Fitting a minibinder to a rotifer glycosyl hydrolase protein

A surface that mixes aromatic and aliphatic side chains with charges and exposed backbone poses a chemical problem: a binder must cover the oily parts without stranding polar groups away from water. Our example is a glycosyl hydrolase family 36 C-terminal domain-containing protein from Bdelloidea. All structures and outcomes here are computed predictions, plausible but untested.

The target sequence: MMGKLGYDIVVSKLDEHELSFSQESLRIYNRIKHIIWYGDLFRLVSPYRSGSDIASLMYVNENQSQAIWFTYLINNRYRAGSNRPILLKGLDPTKTYKIQEINIYPDTNNSTIINENNISGDYLLTCGFNPMVDDKRKSVVIELTEQSS

The starting binder, 69 residues in three helices: SREMVLVMFGRYIYVLIRMYLAKYPNPEKKRYLKIADELLAKLEENKTTEKEAEKIIRQLDALFEEILQ

In silico complex, binder last:
Amino acid sequence: MMGKLGYDIVVSKLDEHELSFSQESLRIYNRIKHIIWYGDLFRLVSPYRSGSDIASLMYVNENQSQAIWFTYLINNRYRAGSNRPILLKGLDPTKTYKIQEINIYPDTNNSTIINENNISGDYLLTCGFNPMVDDKRKSVVIELTEQSS
Amino acid sequence: SREMVLVMFGRYIYVLIRMYLAKYPNPEKKRYLKIADELLAKLEENKTTEKEAEKIIRQLDALFEEILQ
């Protein structure tokens, strides 16, 4: 049975030979924890909605310059995943954002495929963005950072 | 749900602890991993509430800060 999160990563069983610590991992941790501790929470996709295969929510810091966006697969059903954009919340529609996937599980090669520049907050709020969660990408974490135009 | 994101974040801290202790020898490694394993097990219990998850995550964070010293 899948645990509380509904995906099959068992972090206590990770092979230590495949683990690699880096200073980048620590920088990401410190950035993420500040936004999660002090940011505002916005729920994007409810895990309790009938027929939903994913859950998604995000934290946005006070001045809307940074956000952390979580999307994860609830179940392991056939063809589960995201196939269209998810509307974001809490962003400043007048700001421009960089969208960058963060790898918080060191299981391997190139699991980060999302890296987009110059996306307006208005676009993200009204059209959304597809985090591309599927059977191979069961947990996707995306950082949004304000860019200078 | 917020508790599910908190569980994911707690798992991330746990992985960082494992990664750090795998890279840098520590005479307390066995003790630190036992504490981290116990905290992770509590975090992943089906009935863990948002409030309980926050407490456990703070404990994992404090543990990692101690290890980093």
């Amino acid at each position: 049975m899948m645990g509380k999160l509904g995906y099959d990563i068992v972090v206590s069983k990770l092979d230590e030979h495949e683990l690699s610590f880096s200073q980048e991992s620590l920088r990401i941790y410190n950035r993420i924890k500040h936004i999660i501790w002090y940011g505002d929470l916005f729920r994007l996709v409810s895990p309790y909605r009938s027929g939903s295969d994913i859950a998604s929510l995000m934290y946005v810091n006070e001045n809307q310059s940074q956000a952390i966006w979580f999307t994860y697969l609830i179940n392991n059903r056939y063809r589960a995943g995201s196939n269209r954009p998810i509307l974001l919340k809490g962003l400043d529609p007048t700001k421009t954002y960089k969208i960058q996937e963060i790898n918080i599980y060191p299981d391997t090669n190139n699991s980060t495929i999302i890296n987009e520049n110059n996306i307006s907050g208005d676009y993200l709020l009204t059209c959304g963005f597809n985090p591309m969660v599927d059977d191979k990408r069961k947990s996707v974490v995306i950082e949004l950072t304000e860019q200078s135009s | 749900s917020r508790e599910m994101v908190l569980v994911m974040f707690g798992r991330y801290i746990y992985v960082l602890i494992r990664m750090y202790l795998a890279k840098y020898p520590n005479p307390e490694k066995k003790r630190y991993l036992k504490i981290a394993d116990e905290l992770l097990a509590k975090l992943e219990e089906n009935k863990t509430t948002e409030k309980e998850a926050e407490k456990i995550i703070r404990q994992l964070d404090a543990l990692f800060e101690e290890i980093l010293q």

Binder helix 1 supplies most of the interface, running from the target's strands across a helical face to its loops. Helix 3 adds contacts alongside. Every substitution is made in the binder, on the best design so far, called the current lead.

Round 1 makes R18Q and L68H, and the model suggests that affinity stays about where it was. On helix 1, glutamine gives up arginine's salt bridge to target E16 and its hydrogen bonds to the target backbone. On helix 3, H68 settles against target L26. Either the effects cancel or those polar contacts are worth little. The starting design remains the current lead.

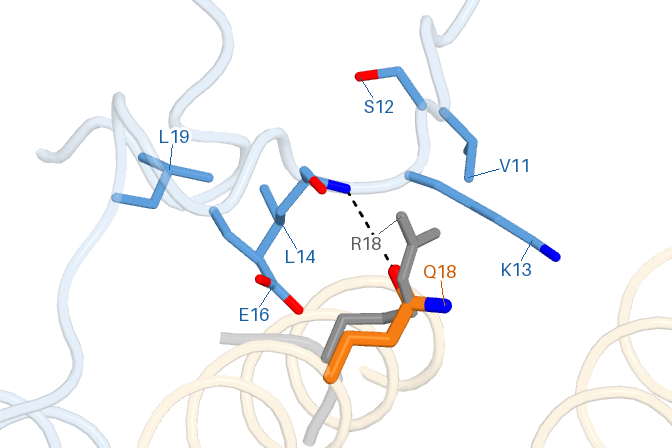
R18Q, with the old side chain gray, the new one orange, and target residues including S12, L14 and E16 blue. These views use one predicted model apiece and draw its polar contacts as dashes; a bond that most other predictions lack is treated as absent in the text.

Round 2 makes E3I, Y12F and F64L, and in silico, affinity improves greatly. Phenylalanine, midway along helix 1, loses tyrosine's hydrogen bond to the backbone of target S25, but keeps target I28, Y29 and I104 and adds P106. This largely nonpolar pocket may prefer a ring with no hydroxyl to desolvate. L64 on helix 3 keeps target Y29 but leaves L26, and position 3 makes no lasting contact. Credit cannot be divided, and all three enter the current lead.

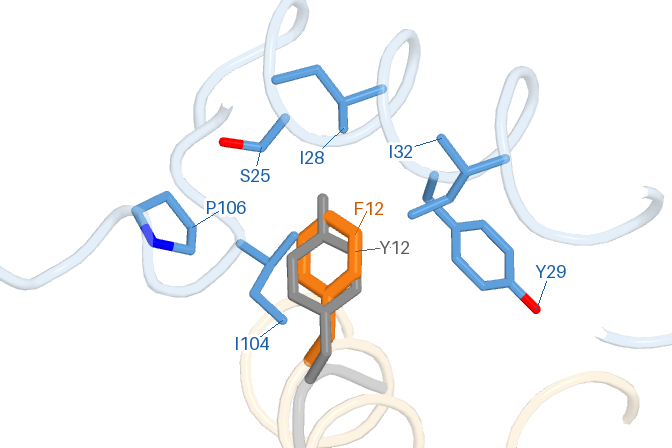
Y12F among target S25, I28, Y29, I104 and P106.

Round 3 makes I3L, M4F and F12Y, and the predicted interaction suffers. L3 reaches target M2, F4 spreads beyond target Y72 onto A55, L57 and F70, and Y12 regains its hydrogen bond but leaves target I28 and P106. Added contacts need not mean a better fit.

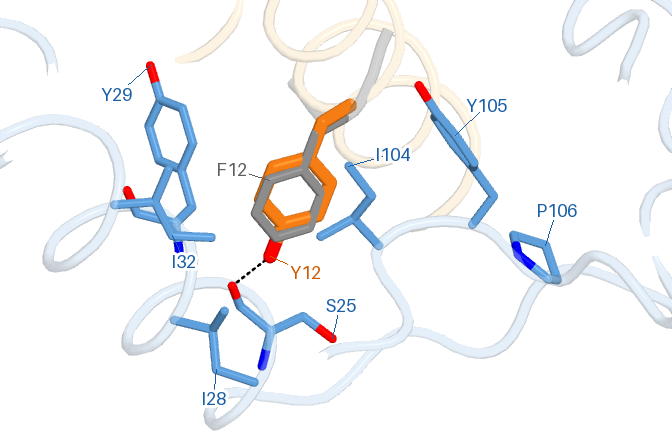
F12Y beside target S25, I28, Y29 and P106.

Round 4 makes Y20V and L40E, and binding probably deteriorates sharply. Neither position holds a stable target contact before or after, so the interface offers no explanation. A charge replacing leucine on helix 2 might disturb the binder's own fold.

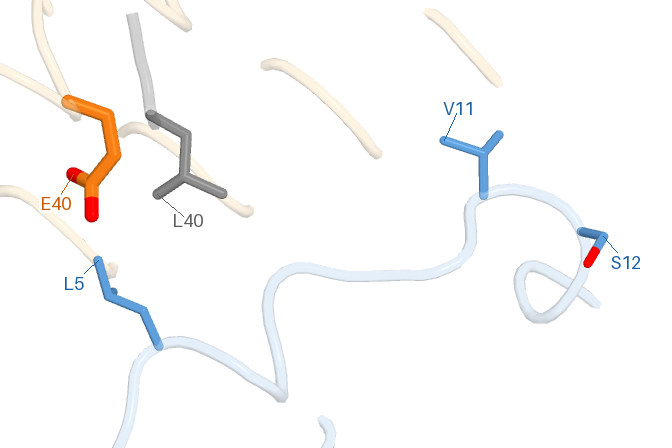
L40E with target L5, V11 and S12.

Round 5 gives the binder R11W, L40N and L68I, and it is expected to bind worse. Position 11 trades target Y7 for V11, Y105 and P106, I68 stays on target L26, and N40 is off the interface. Losing leucine 40 could again be the cost.

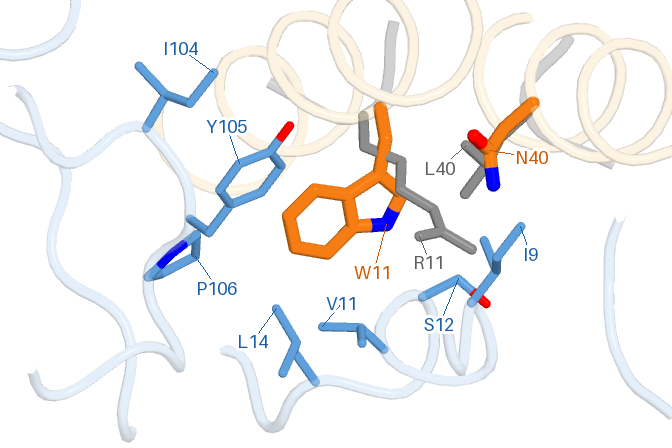
R11W and L40N with target V11, S12, Y105 and P106.

In round 6, I13M, K23F and L68F are predicted to disfavor binding strongly. Previously I13 rests on target Y29, L68 rests on target L26, and K23 has no regular partner. The variant cannot be placed reliably, so there are no new contacts to interpret.

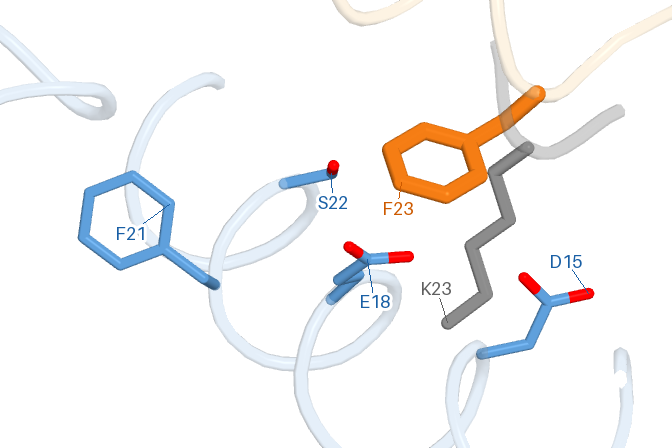
K23F with target E18, F21 and S22.

Round 7 makes I13T and L16N, which the model suggests leave affinity far lower. Both original side chains cover target Y29, and L16 also meets target S25 and L26. The variant's position is uncertain, but polar replacements plausibly strip that ring of its hydrophobic cover.

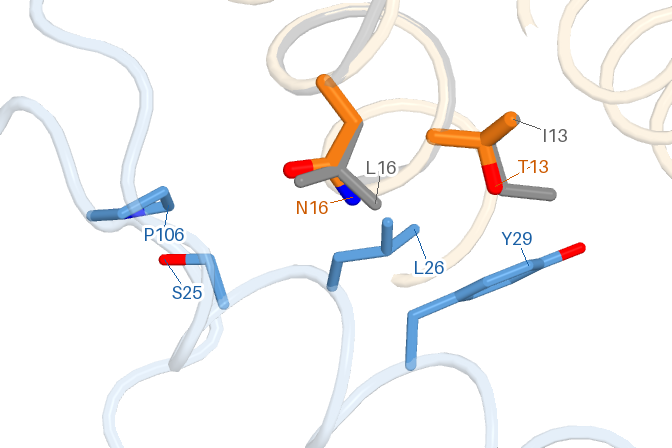
L16N and I13T, overlaid on the earlier design's pose, with target S25, L26 and Y29.

Round 8 makes M4R, M8D and L16F, and computed affinity declines. The binder docks differently: positions 4 and 8 leave target Y72 for the region around S22, where D8 forms hydrogen bonds, while F16 moves to target I36, L57, Y59 and F70. Charged residues seem ill suited to the aromatic patch that the methionines occupy.

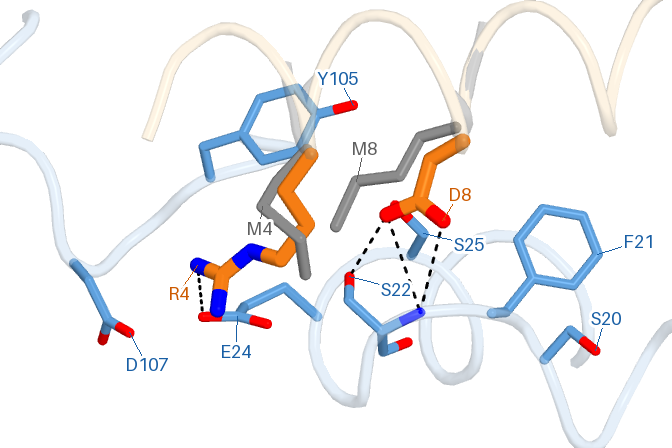
M8D and M4R near target F21, S22 and S25, with the old binder overlaid on the new pose.

Round 9 makes V5A, Y20H and I57Q, and the modelled interaction suffers badly. No trustworthy arrangement emerges. Of the original residues, only V5 is firmly engaged, against target strand residues L57 and F70. Alanine may be too small there, though the other substitutions could contribute.

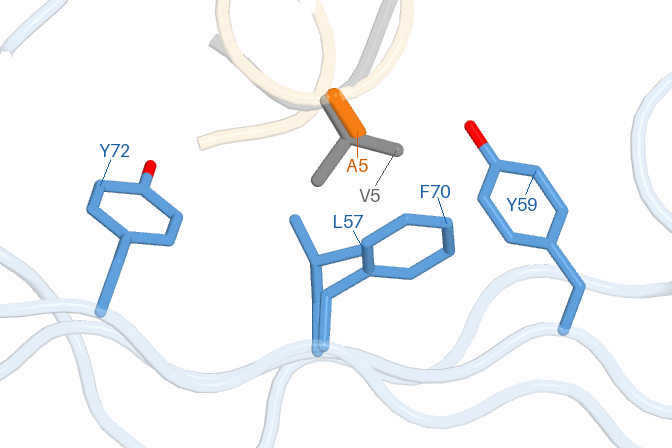
V5A, overlaid on the earlier design's pose, with target L57, Y59, F70 and Y72.

Round 10 makes F12Y, K42E and I57A, and binding probably weakens. Tyrosine again bonds to the backbone of target S25 and loses P106. Position 42 stays off the interface, and position 57 only grazes target W37 either way. Suspicion falls on the hydroxyl, as in round 3.

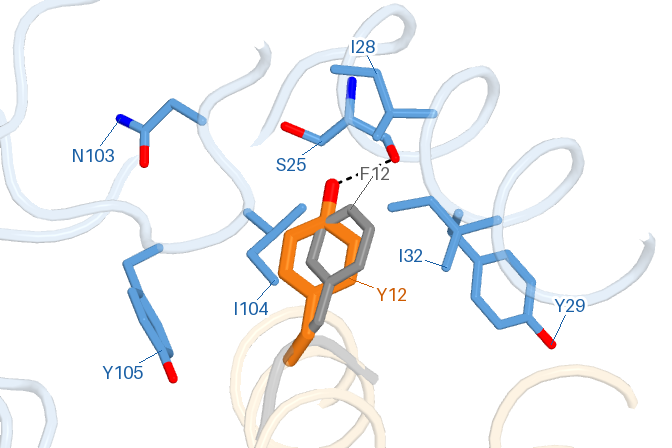
F12Y among target S25, I28, Y29 and I104.

Round 11 gives the binder Y24W and E45Q, and it will likely bind far worse. Neither loop position 24 nor helix 2 position 45 consistently touches the target in either design, so the contacts leave this unexplained.

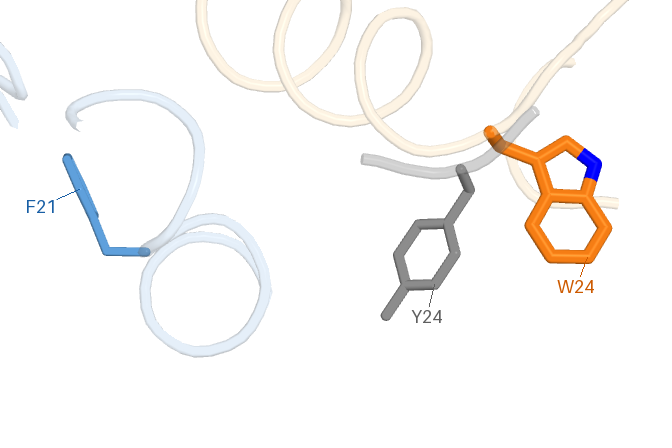
Y24W with target F21.

In round 12, I3K, F12H and M19Q weigh heavily against predicted binding. Histidine bonds to the backbone of target I104 but loses S25, I28 and P106, suggesting that a smaller, polar ring fills the pocket poorly. K3 reaches target M2, and position 19 shifts from target S22 and P106 to L19, S20 and F21.

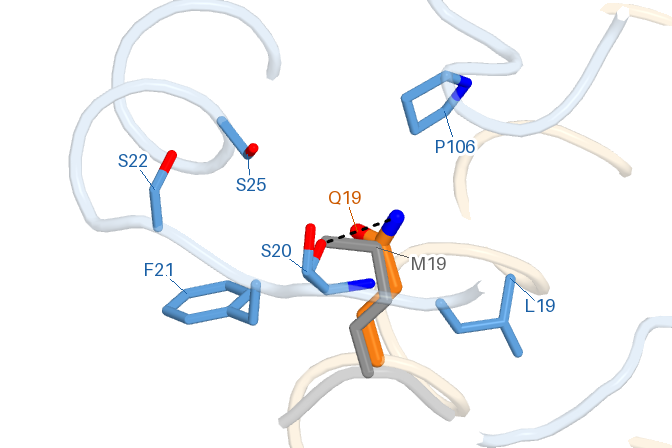
M19Q beside target L19, S20, F21 and S22.

Round 13 makes S1V and L64F, and the model puts affinity much lower. The terminal valine packs against target P47, A55 and L57, where serine makes only glancing contacts, and F64 regains target L26. Elsewhere, binder D61 loses target W37 and binder R11 loses target Y7, so the added bulk may shift the helices.

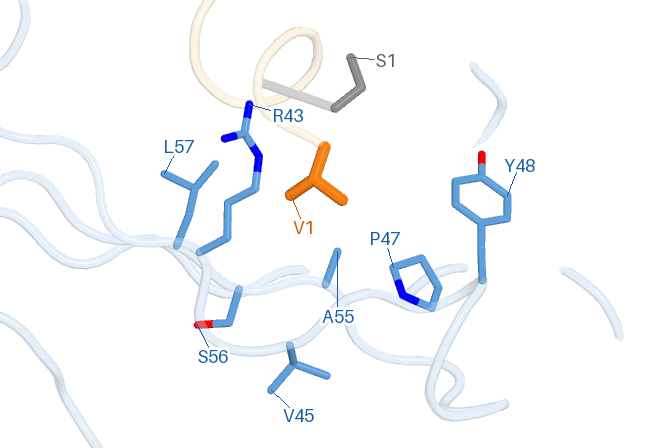
S1V with target P47, A55 and L57.

Round 14 makes M19Q and K51E, and in silico, affinity improves. Late in helix 1, Q19 again leaves target S22 and P106 for L19, S20 and F21, a loop edge that may suit an amide. Position 51 on helix 3 has no stable contact, though its charge reversal could matter. Both join the current lead, which suggests that the loss in round 12 owes more to the other substitutions there.

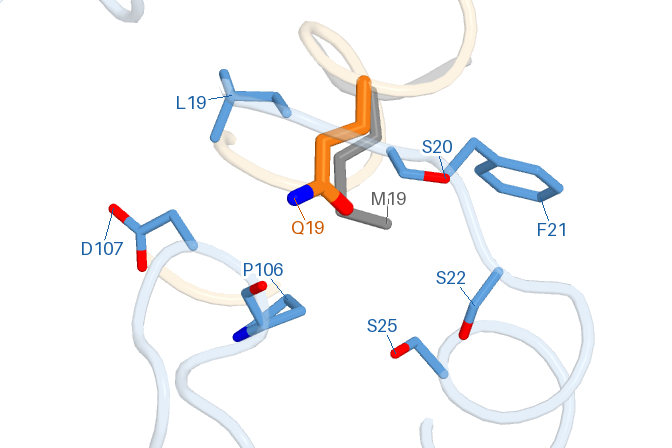
M19Q with target L19, S20, F21 and P106.

Round 15 makes F9W, E45Q and L64N, and the predicted interaction suffers severely. W9 keeps phenylalanine's partners, target Y29, I32, K33 and I36, but N64 nearly lets go of target Y29, and position 45 loses a backbone hydrogen bond with target K4. Binder D61 also loses target W37 and its salt bridge to K33. Crowding at 9 or polarity at 64 may unseat helix 3.

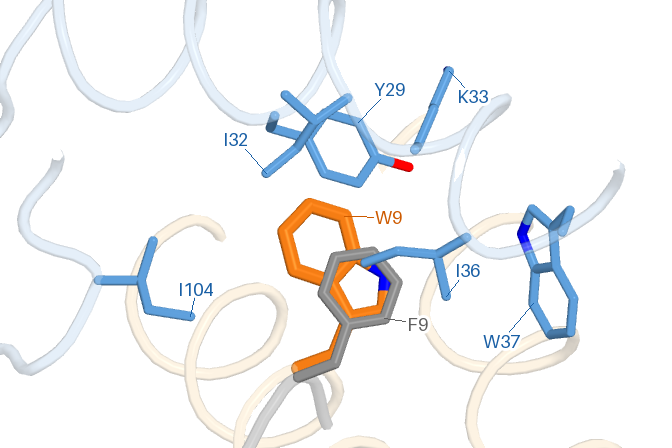
F9W among target Y29, I32, K33 and I36.

Round 16 makes V15I and E66K, and binding probably deteriorates. Position 15 on helix 1 keeps target P106 but exchanges D107 for V11. Position 66 on helix 3 stays out of contact, and it is unclear which substitution is responsible.

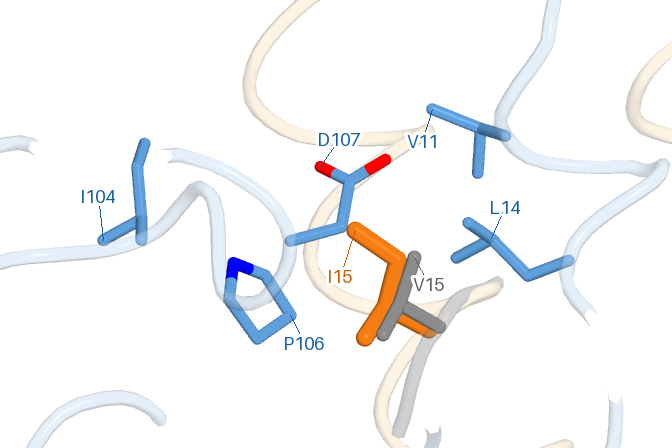
V15I with target V11, P106 and D107.

Round 17 gives the binder V15I, K30E and I57A, and it is expected to bind better. This time I15 keeps both target P106 and D107, while E30 on helix 2 is off the interface. A57 packs against target W37, which isoleucine only brushes, and binder F9 reaches that ring too, perhaps because the smaller residue allows a closer approach. All three enter the current lead. Since V15I and I57A each also appear in a losing variant, their value seems to depend on context.

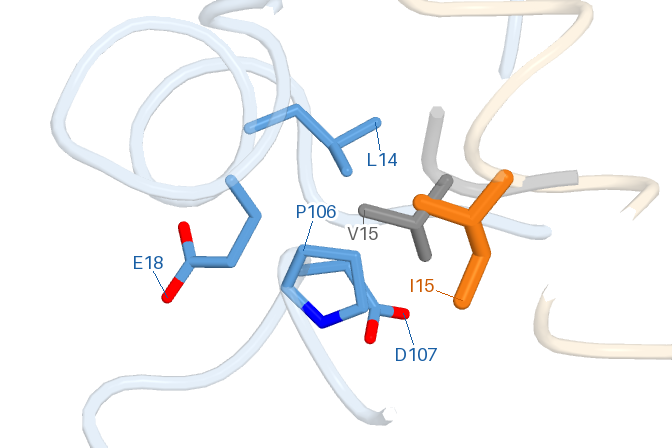
V15I with target E18, P106 and D107.

The best design overall comes from round 17 and is predicted to bind far better than the start. It carries E3I, Y12F, V15I, M19Q, K30E, K51E, I57A and F64L.

Its sequence: SRIMVLVMFGRFIYILIRQYLAKYPNPEKERYLKIADELLAKLEENKTTEEEAEKIARQLDALLEEILQ

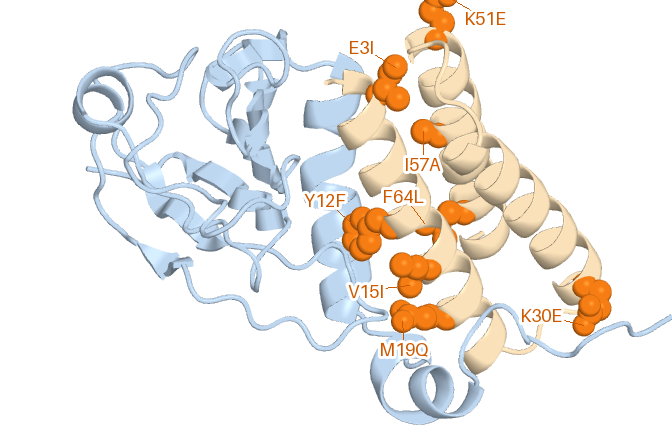
The final complex, with the target pale blue, the binder pale orange, and side chains that differ from the start as orange spheres.

For this target, the predictions favor a hydrophobic stripe along binder helix 1. M4, V5 and M8 cover the target strands around L57, F70 and Y72, and F9, F12, I13 and L16 surround target Y29, with phenylalanine apparently preferred to tyrosine or histidine at 12. Toward the target loops, an aliphatic residue fits at 15 and glutamine at 19. On helix 3, the favored design places a small A57 against target W37 and a leucine at 64 against target Y29, while D61 hydrogen bonds to both residues and E65 pairs with target K33.

The predictions argue against putting charged or polar residues in the stripe, shrinking V5, or adding aromatic bulk merely to gain contacts. They also counsel care with binder Y20, Y24, L40 and E45, whose replacement accompanies losses even when they make little contact. Because every round combines substitutions, each of these single-position preferences remains an inference.